The target is ribonuclease VapC from Pseudomonadota: MPSLDTNVLVRWLVADDATQADRVLALLAQAQRRGEPLWVPVTVVLELEWVLRSRYGYRRAQILMALDALLQTRELAWQHEAAVEEALWRCRRDEAPDFADCLHLALAAQAGQTPWWTFDRRAARADPARWLAAPSTDDA

The starting minibinder is: NRRLRELRLKIVILFLNAKNIEELRAALEESIEEIEEEGSEDLEEELEFAEEMFGEMFKIMEEMQ

Modelled complex:
Amino acid sequence: MPSLDTNVLVRWLVADDATQADRVLALLAQAQRRGEPLWVPVTVVLELEWVLRSRYGYRRAQILMALDALLQTRELAWQHEAAVEEALWRCRRDEAPDFADCLHLALAAQAGQTPWWTFDRRAARADPARWLAAPSTDDA
Amino acid sequence: NRRLRELRLKIVILFLNAKNIEELRAALEESIEEIEEEGSEDLEEELEFAEEMFGEMFKIMEEMQ
């Protein structure tokens, strides 16, 4: 199963380089003909969200819709798909932290590696996240 | 439905590439045409998705003016 990087997904979604966008469409058509999806590493999911937000100025709602639509696409297979789905669900809740924290938390929870320590007070409100408080005098 | 899911990605791509309100309205019109051509039994659900995308993008473009 071949895999792809962040820029391949960006050209598909944004098409800001027509030549590269055409090459991506050809790759997707080939994957469809062969019945073999293109594999997306979970680190690419994280980078894609950042690129769409930081370089292209898309808002949270637009990015979450794009990620959800990509997740449903038959041409793609996802590393840790259940964690990505959980991250999207967490990100849609009121007062949720940013997508990166939702994904980190989802990955930690599904791996049984909890609590997930954070300095983000909003993220710490949801299990299994926990606020990293100052050490007590007993720890000194 | 897999065909429905592929349709949603096409719609998302149309909206992400709209650069102004005029193009946004064109993206909505094209999205409606794609939904109707697909003939989905979930027509209302897909129209709601397209309208939701339009509303979010329209709000963003208004704030930038």

Every verdict on binding comes from a computed assessment of a modelled interface, so neither structures nor outcomes are measured.

## Trial 1: Position 63

What happens when the binder's third helix takes the mutation E to A at position 63?

Prediction: The mutant underperforms the starting design in silico. E63 forms a salt bridge with target R59, which alanine cannot do, and the mutant has no reliable modelled pose. Losing that charge pair is the likely cost. The starting sequence remains the working design.

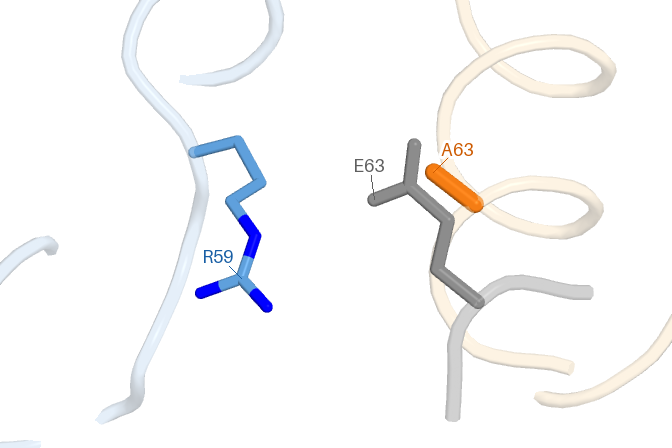
E to A at binder position 63 near target R59, with the old side chain gray, the new one orange and the target residue blue. Throughout, dashed lines are the polar contacts of just the one model drawn; a bond that most other predictions lack is treated as absent in the text.

## Trial 2: Position 13

How does the binder's first helix respond to I to F at position 13?

Prediction: The mutation is predicted to be deleterious and is dropped. I13 rests against target W12 and L13. Phenylalanine is also hydrophobic, but its rigid ring may fit this spot poorly, although the modelled complex is too uncertain to show how.

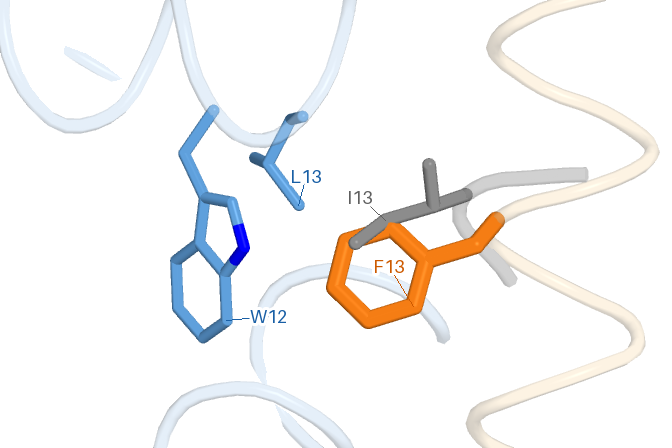
I to F at binder position 13, beside target W12 and L13.

## Trial 3: Positions 13 and 16

What about I to T at position 13 together with L to E at position 16?

Prediction: Predicted binding is reduced, and the working design stands. I13 meets target W12 and L13, while binder L16 lies against target L13, Y58 and Q62 and makes a backbone hydrogen bond to Y58. The mutant cannot be placed with confidence. Polar side chains probably suit this largely hydrophobic patch poorly, but the two effects cannot be separated.

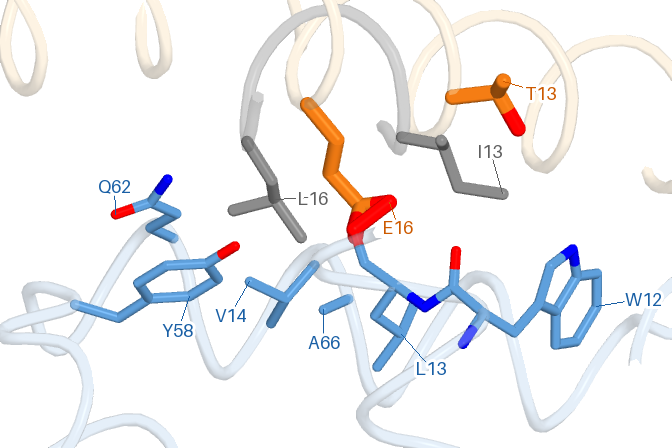
I to T at binder position 13 and L to E at position 16, near target W12, L13, Y58 and Q62.

## Trial 4: Position 8

Does R to A at position 8 make a difference?

Prediction: It brings a large predicted gain, and the mutant becomes the working design. R8 has no stable partner, and A8 only grazes target A69. Nearby, binder V12 gains contact with target M65, and binder F15 with target Q62 and M65. Binder E6 no longer sits near the like charge of target E75, while binder M53 and M57 lose contact with target M65 and Q62, respectively. Removing a long, charged side chain may let the first helix settle more snugly.

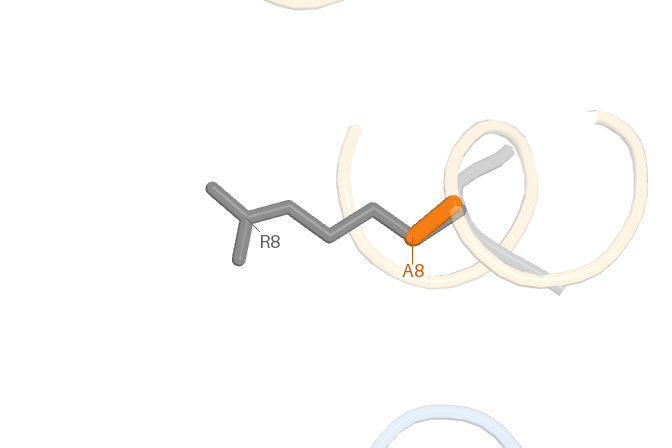
R to A at binder position 8, with no target residue close enough to draw.

## Trial 5: Positions 1 and 5

What follows from N to S at position 1 and R to D at position 5?

Prediction: Predicted binding is improved, and both mutations are kept. Position 1 has no lasting target contact before or after. R5 leans on target Q72 and hydrogen bonds to its backbone, whereas D5 keeps only the packing. These contacts do not explain the gain, though an acid may be more welcome than arginine near target R74.

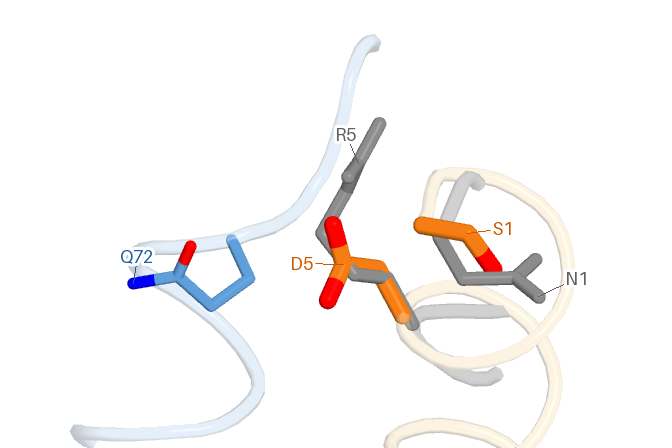
R to D at binder position 5 and N to S at position 1, with target Q72.

## Trial 6: Position 2

How does R to K at position 2 compare?

Prediction: The exchange is predicted to be neutral and is not adopted. Both side chains lie against target R74. Lysine avoids the close approach of like charges seen with arginine, but it is still positive, which may be why little changes.

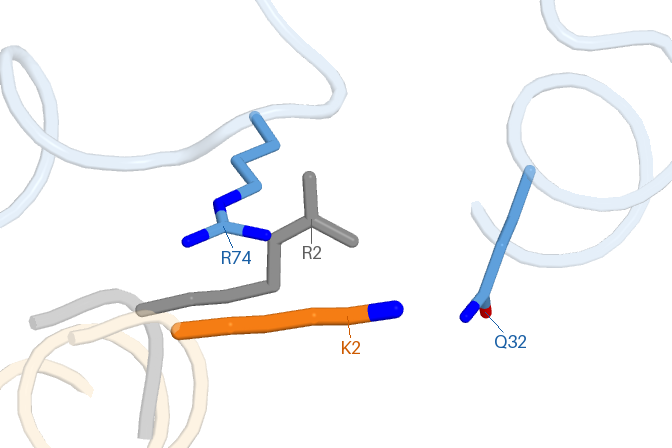
R to K at binder position 2, near target Q32 and R74.

## Trial 7: Positions 2, 6 and 57

Where do R to Y at position 2, E to K at position 6 and M to A at position 57 lead?

Prediction: This mutant outperforms the working design in silico and replaces it. Y2 keeps the packing against target R74 without a like charge, and adds a hydrogen bond to target Q32. K6 brushes Q32, where E6 has no steady partner, and A57 gives up the contact M57 now makes with target M65. Binder I13 picks up target W12, while binder L16 loses target L13. Tyrosine offers a plausible explanation, but none of the three mutations is tested alone.

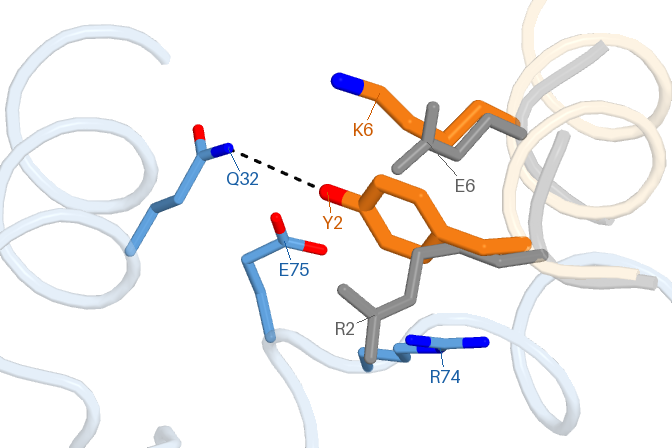
R to Y at binder position 2 and E to K at position 6, with target Q32, R74 and E75.

## Trial 8: Position 60

What does I to A at position 60 do?

Prediction: It causes a large predicted loss, so I60 stays. In the working design, isoleucine sits against target A61, which alanine scarcely reaches. Binder I13 also loses target W12, and binder N17 loses a hydrogen bond to the backbone of target A15, although binder L16 gains target L13 and Q62. The bulk of I60 may help seat both contacting helices.

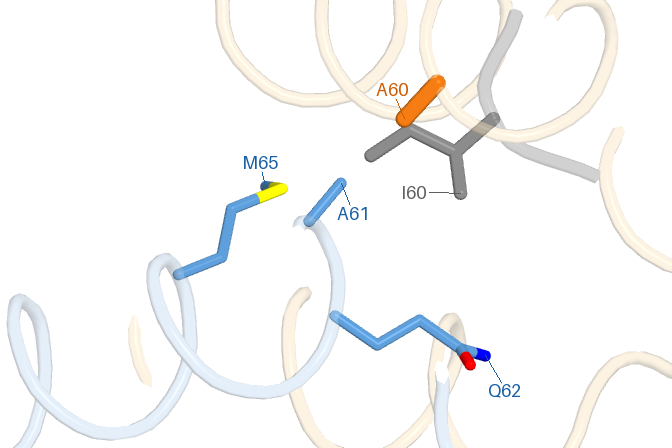
I to A at binder position 60, near target A61, Q62 and M65.

## Trial 9: Positions 5, 15 and 60

How do D to W at position 5, F to T at position 15 and I to L at position 60 fare together?

Prediction: The set is predicted to be strongly deleterious and is discarded. D5, F15 and I60 normally touch the target at Q72, at Q62 and M65, and at A61, respectively. The mutations add bulk at the first site, remove a ring at the second and shift a branch at the third. With no trustworthy pose, the blame cannot be assigned.

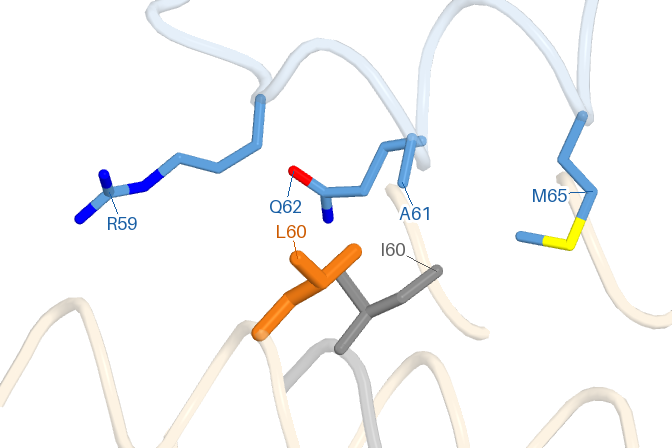
I to L at binder position 60, with target R59, A61, Q62 and M65.

## Trial 10: Positions 9 and 16

What comes of L to F at position 9 with L to V at position 16?

Prediction: Predicted binding is sharply reduced, and neither mutation is kept. L9 nestles among target W12, A69 and L70, and L16 lies against target Y58, with a backbone hydrogen bond. The mutant's placement is uncertain. Phenylalanine may crowd its site, while valine is shorter than leucine and less suited to a helix.

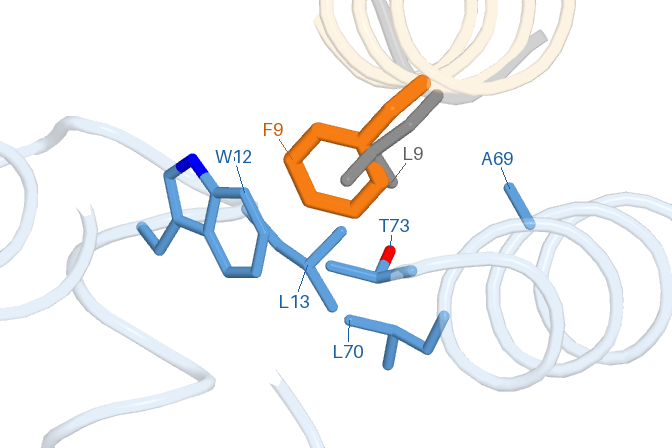
L to F at binder position 9, among target W12, L13, A69, L70 and T73.

## Trial 11: Position 12

What is the effect of V to Y at position 12?

Prediction: The mutant underperforms by a wide margin in silico, so V12 stays. Valine fits against target M65, A66 and A69, where the two small alanines probably let the helices approach closely. Tyrosine is likely too large for that space, though no dependable pose confirms it.

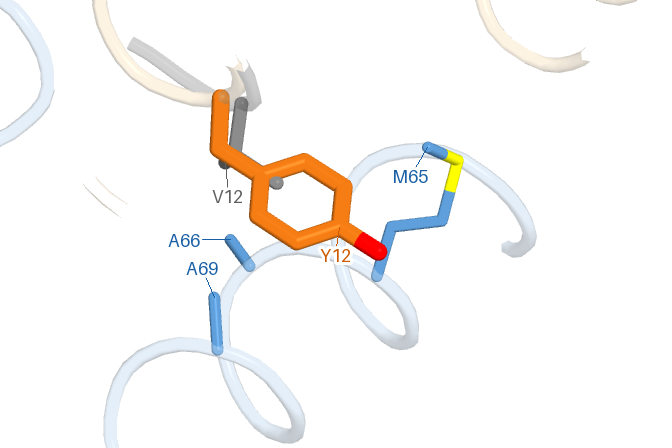
V to Y at binder position 12, facing target M65, A66 and A69.

## Trial 12: Positions 5 and 9

What if D to S at position 5 accompanies L to F at position 9?

Prediction: The predicted loss is large, and the pair is dropped. S5 retains little of the contact D5 makes with target Q72. F9 keeps leucine's partners, target W12, A69 and L70, and both it and binder L16 gain target L13. However, binder N17 loses its bond to the backbone of target A15. More contacts need not mean a better fit: the ring may displace the helix, though serine could also contribute.

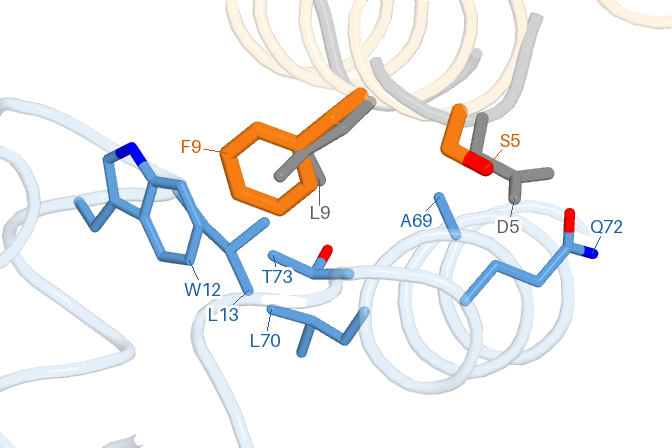
L to F at binder position 9 and D to S at position 5, near target W12, L13, A69, L70 and Q72.

## Trial 13: Positions 2, 17 and 64

How does the design respond to Y to F at position 2, N to G at position 17 and M to L at position 64?

Prediction: Predicted binding is greatly reduced, and the working design stands. F2 still meets target R74 but lacks the hydroxyl that bonds to target Q32. G17 loses asparagine's hydrogen bonds to the backbone of target L13 and A15, and L64 keeps target R59 but loses Q62. Binder L16 gains target L13. The missing hydrogen bonds are plausible causes, as is glycine's tendency to loosen a helix.

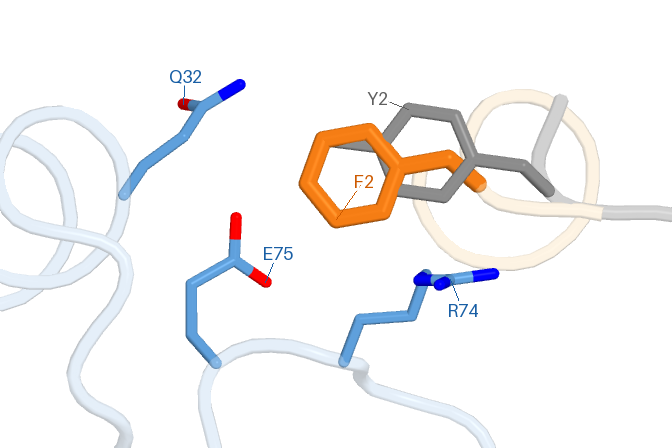
Y to F at binder position 2, near target Q32, R74 and E75.

## Trial 14: Positions 5 and 64

What results from D to Q at position 5 and M to N at position 64?

Prediction: The pair is predicted to be deleterious and is set aside. Q5 keeps the contact with target Q72 and adds a hydrogen bond to its backbone. N64 stays against target R59 and bonds to it, but loses methionine's contact with target Q62. New hydrogen bonds compete with water and may not repay the lost packing and charge.

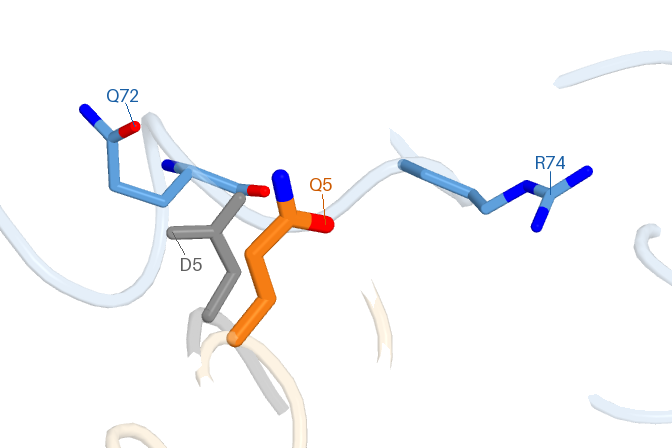
D to Q at binder position 5, with target Q72 and R74.

## Trial 15: Position 56

Does E to N at position 56 shift the balance?

Prediction: Predicted binding is essentially unchanged, and E56 is retained. Glutamate only skims target M65, and asparagine makes no steady contact, suggesting a peripheral position. Binder N17 trades its bond to the backbone of target A15 for packing against target V14, so losing that bond is not always costly.

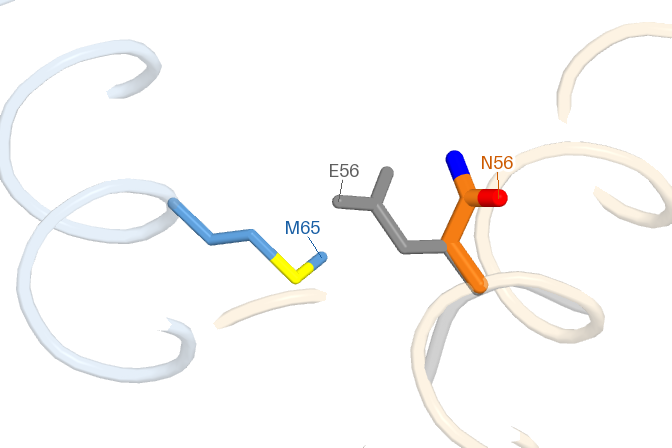
E to N at binder position 56, near target M65.

## Trial 16: Positions 6 and 8

What happens with K to E at position 6 and A to P at position 8?

Prediction: A large predicted loss rules out the pair. E6 replaces a light touch on target Q32 with a negative charge near target E75. P8 presses against target A69 and Q72, where alanine only grazes A69. Binder D5 leaves Q72 for a salt bridge with target R74, and binder L16 gains target L13. Charge repulsion, proline's disruption of the helix, or both may outweigh these additions.

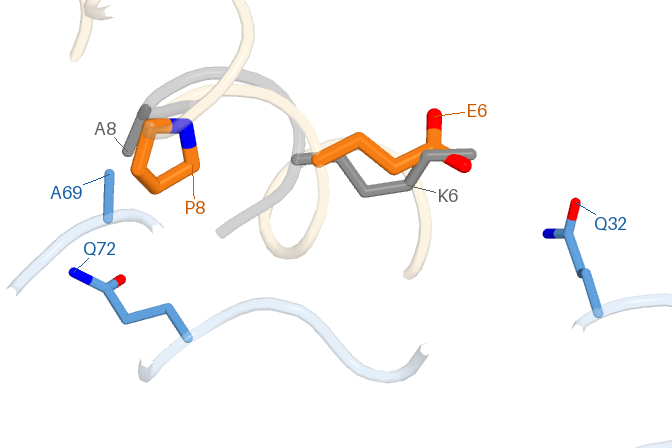
A to P at binder position 8 and K to E at position 6, with target Q32, A69 and Q72.

## Trial 17: Positions 6 and 60

And if K to E at position 6 comes with I to Y at position 60?

Prediction: The mutant underperforms severely in silico and is dropped. K6 lightly touches target Q32 and I60 rests on target A61, but their replacements cannot be placed reliably. Glutamate may again repel target E75, and tyrosine may be too bulky for isoleucine's place.

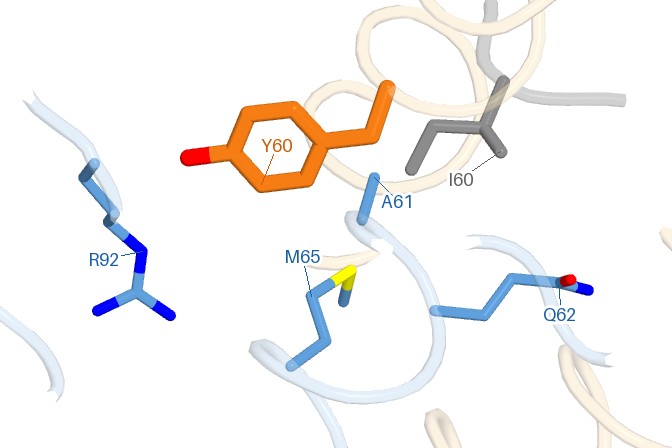
I to Y at binder position 60, near target A61, Q62, M65 and R92.

## Trial 18: Positions 5 and 55

What do D to R at position 5 and G to A at position 55 bring?

Prediction: Predicted binding is reduced, and neither is adopted. Position 55 has no regular target contact in either form. R5 lies against target Q72 as D5 does, but brings a positive charge close to target R74, and binder L16 gains target L13. Repulsion is a reasonable inference and agrees with trial 5.

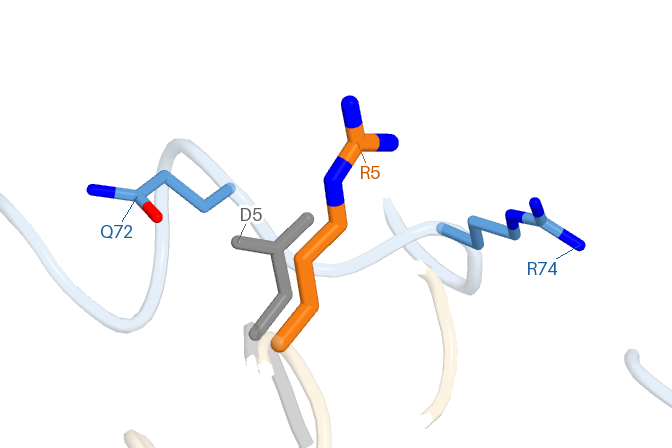
D to R at binder position 5, beside target Q72 and R74.

## What the predictions favor

The best design overall comes from trial 7: SYRLDKLALKIVILFLNAKNIEELRAALEESIEEIEEEGSEDLEEELEFAEEMFGEAFKIMEEMQ

It carries S1, Y2, D5, K6, A8 and A57, far outperforms the starting design in silico, and has a confidently modelled interface.

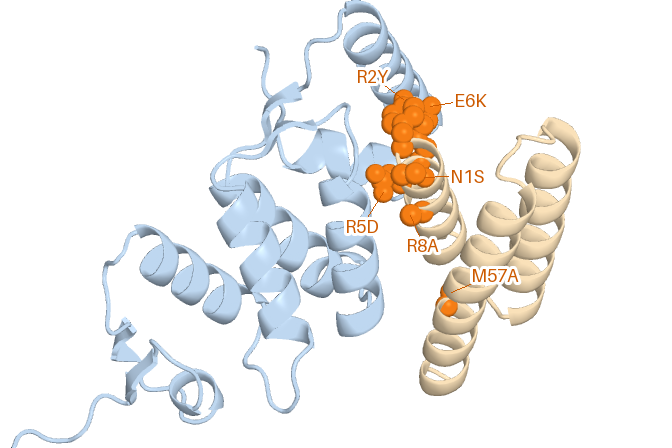
The final complex, with the target pale blue, the binder pale orange and the side chains that differ from the start as orange spheres.

The predictions favor a first helix with closely fitted hydrophobic side chains. Binder L9 and I13 cover the target patch of W12, L13, A69 and L70, and compact V12 faces target M65, A66 and A69. Binder F15 meets target Q62 and M65, and L16 meets target Y58. Alongside them, alanine is strongly preferred to arginine at position 8.

At the ends of this helix, the favored design makes hydrogen bonds, from Y2 to target Q32 and from N17 to the target backbone. It also has an acid at position 5 and a base at position 6, plausibly suiting target R74 and E75, although these four preferences rest on combined mutations. The third helix adds hydrophobic support: I60 on target A61, M53 on target M65, and M64 on target R59 and Q62. Glutamate is preferred to alanine at position 63 in the starting design, though its salt bridge is not among the final contacts.

The predictions argue most directly against aromatic rings at binder positions 12 and 13 and against shrinking I60 to alanine. With less certainty, they also disfavor phenylalanine at position 9, shorter or charged replacements for L16, proline or glycine in the first helix, and like charges beside target R74 or E75.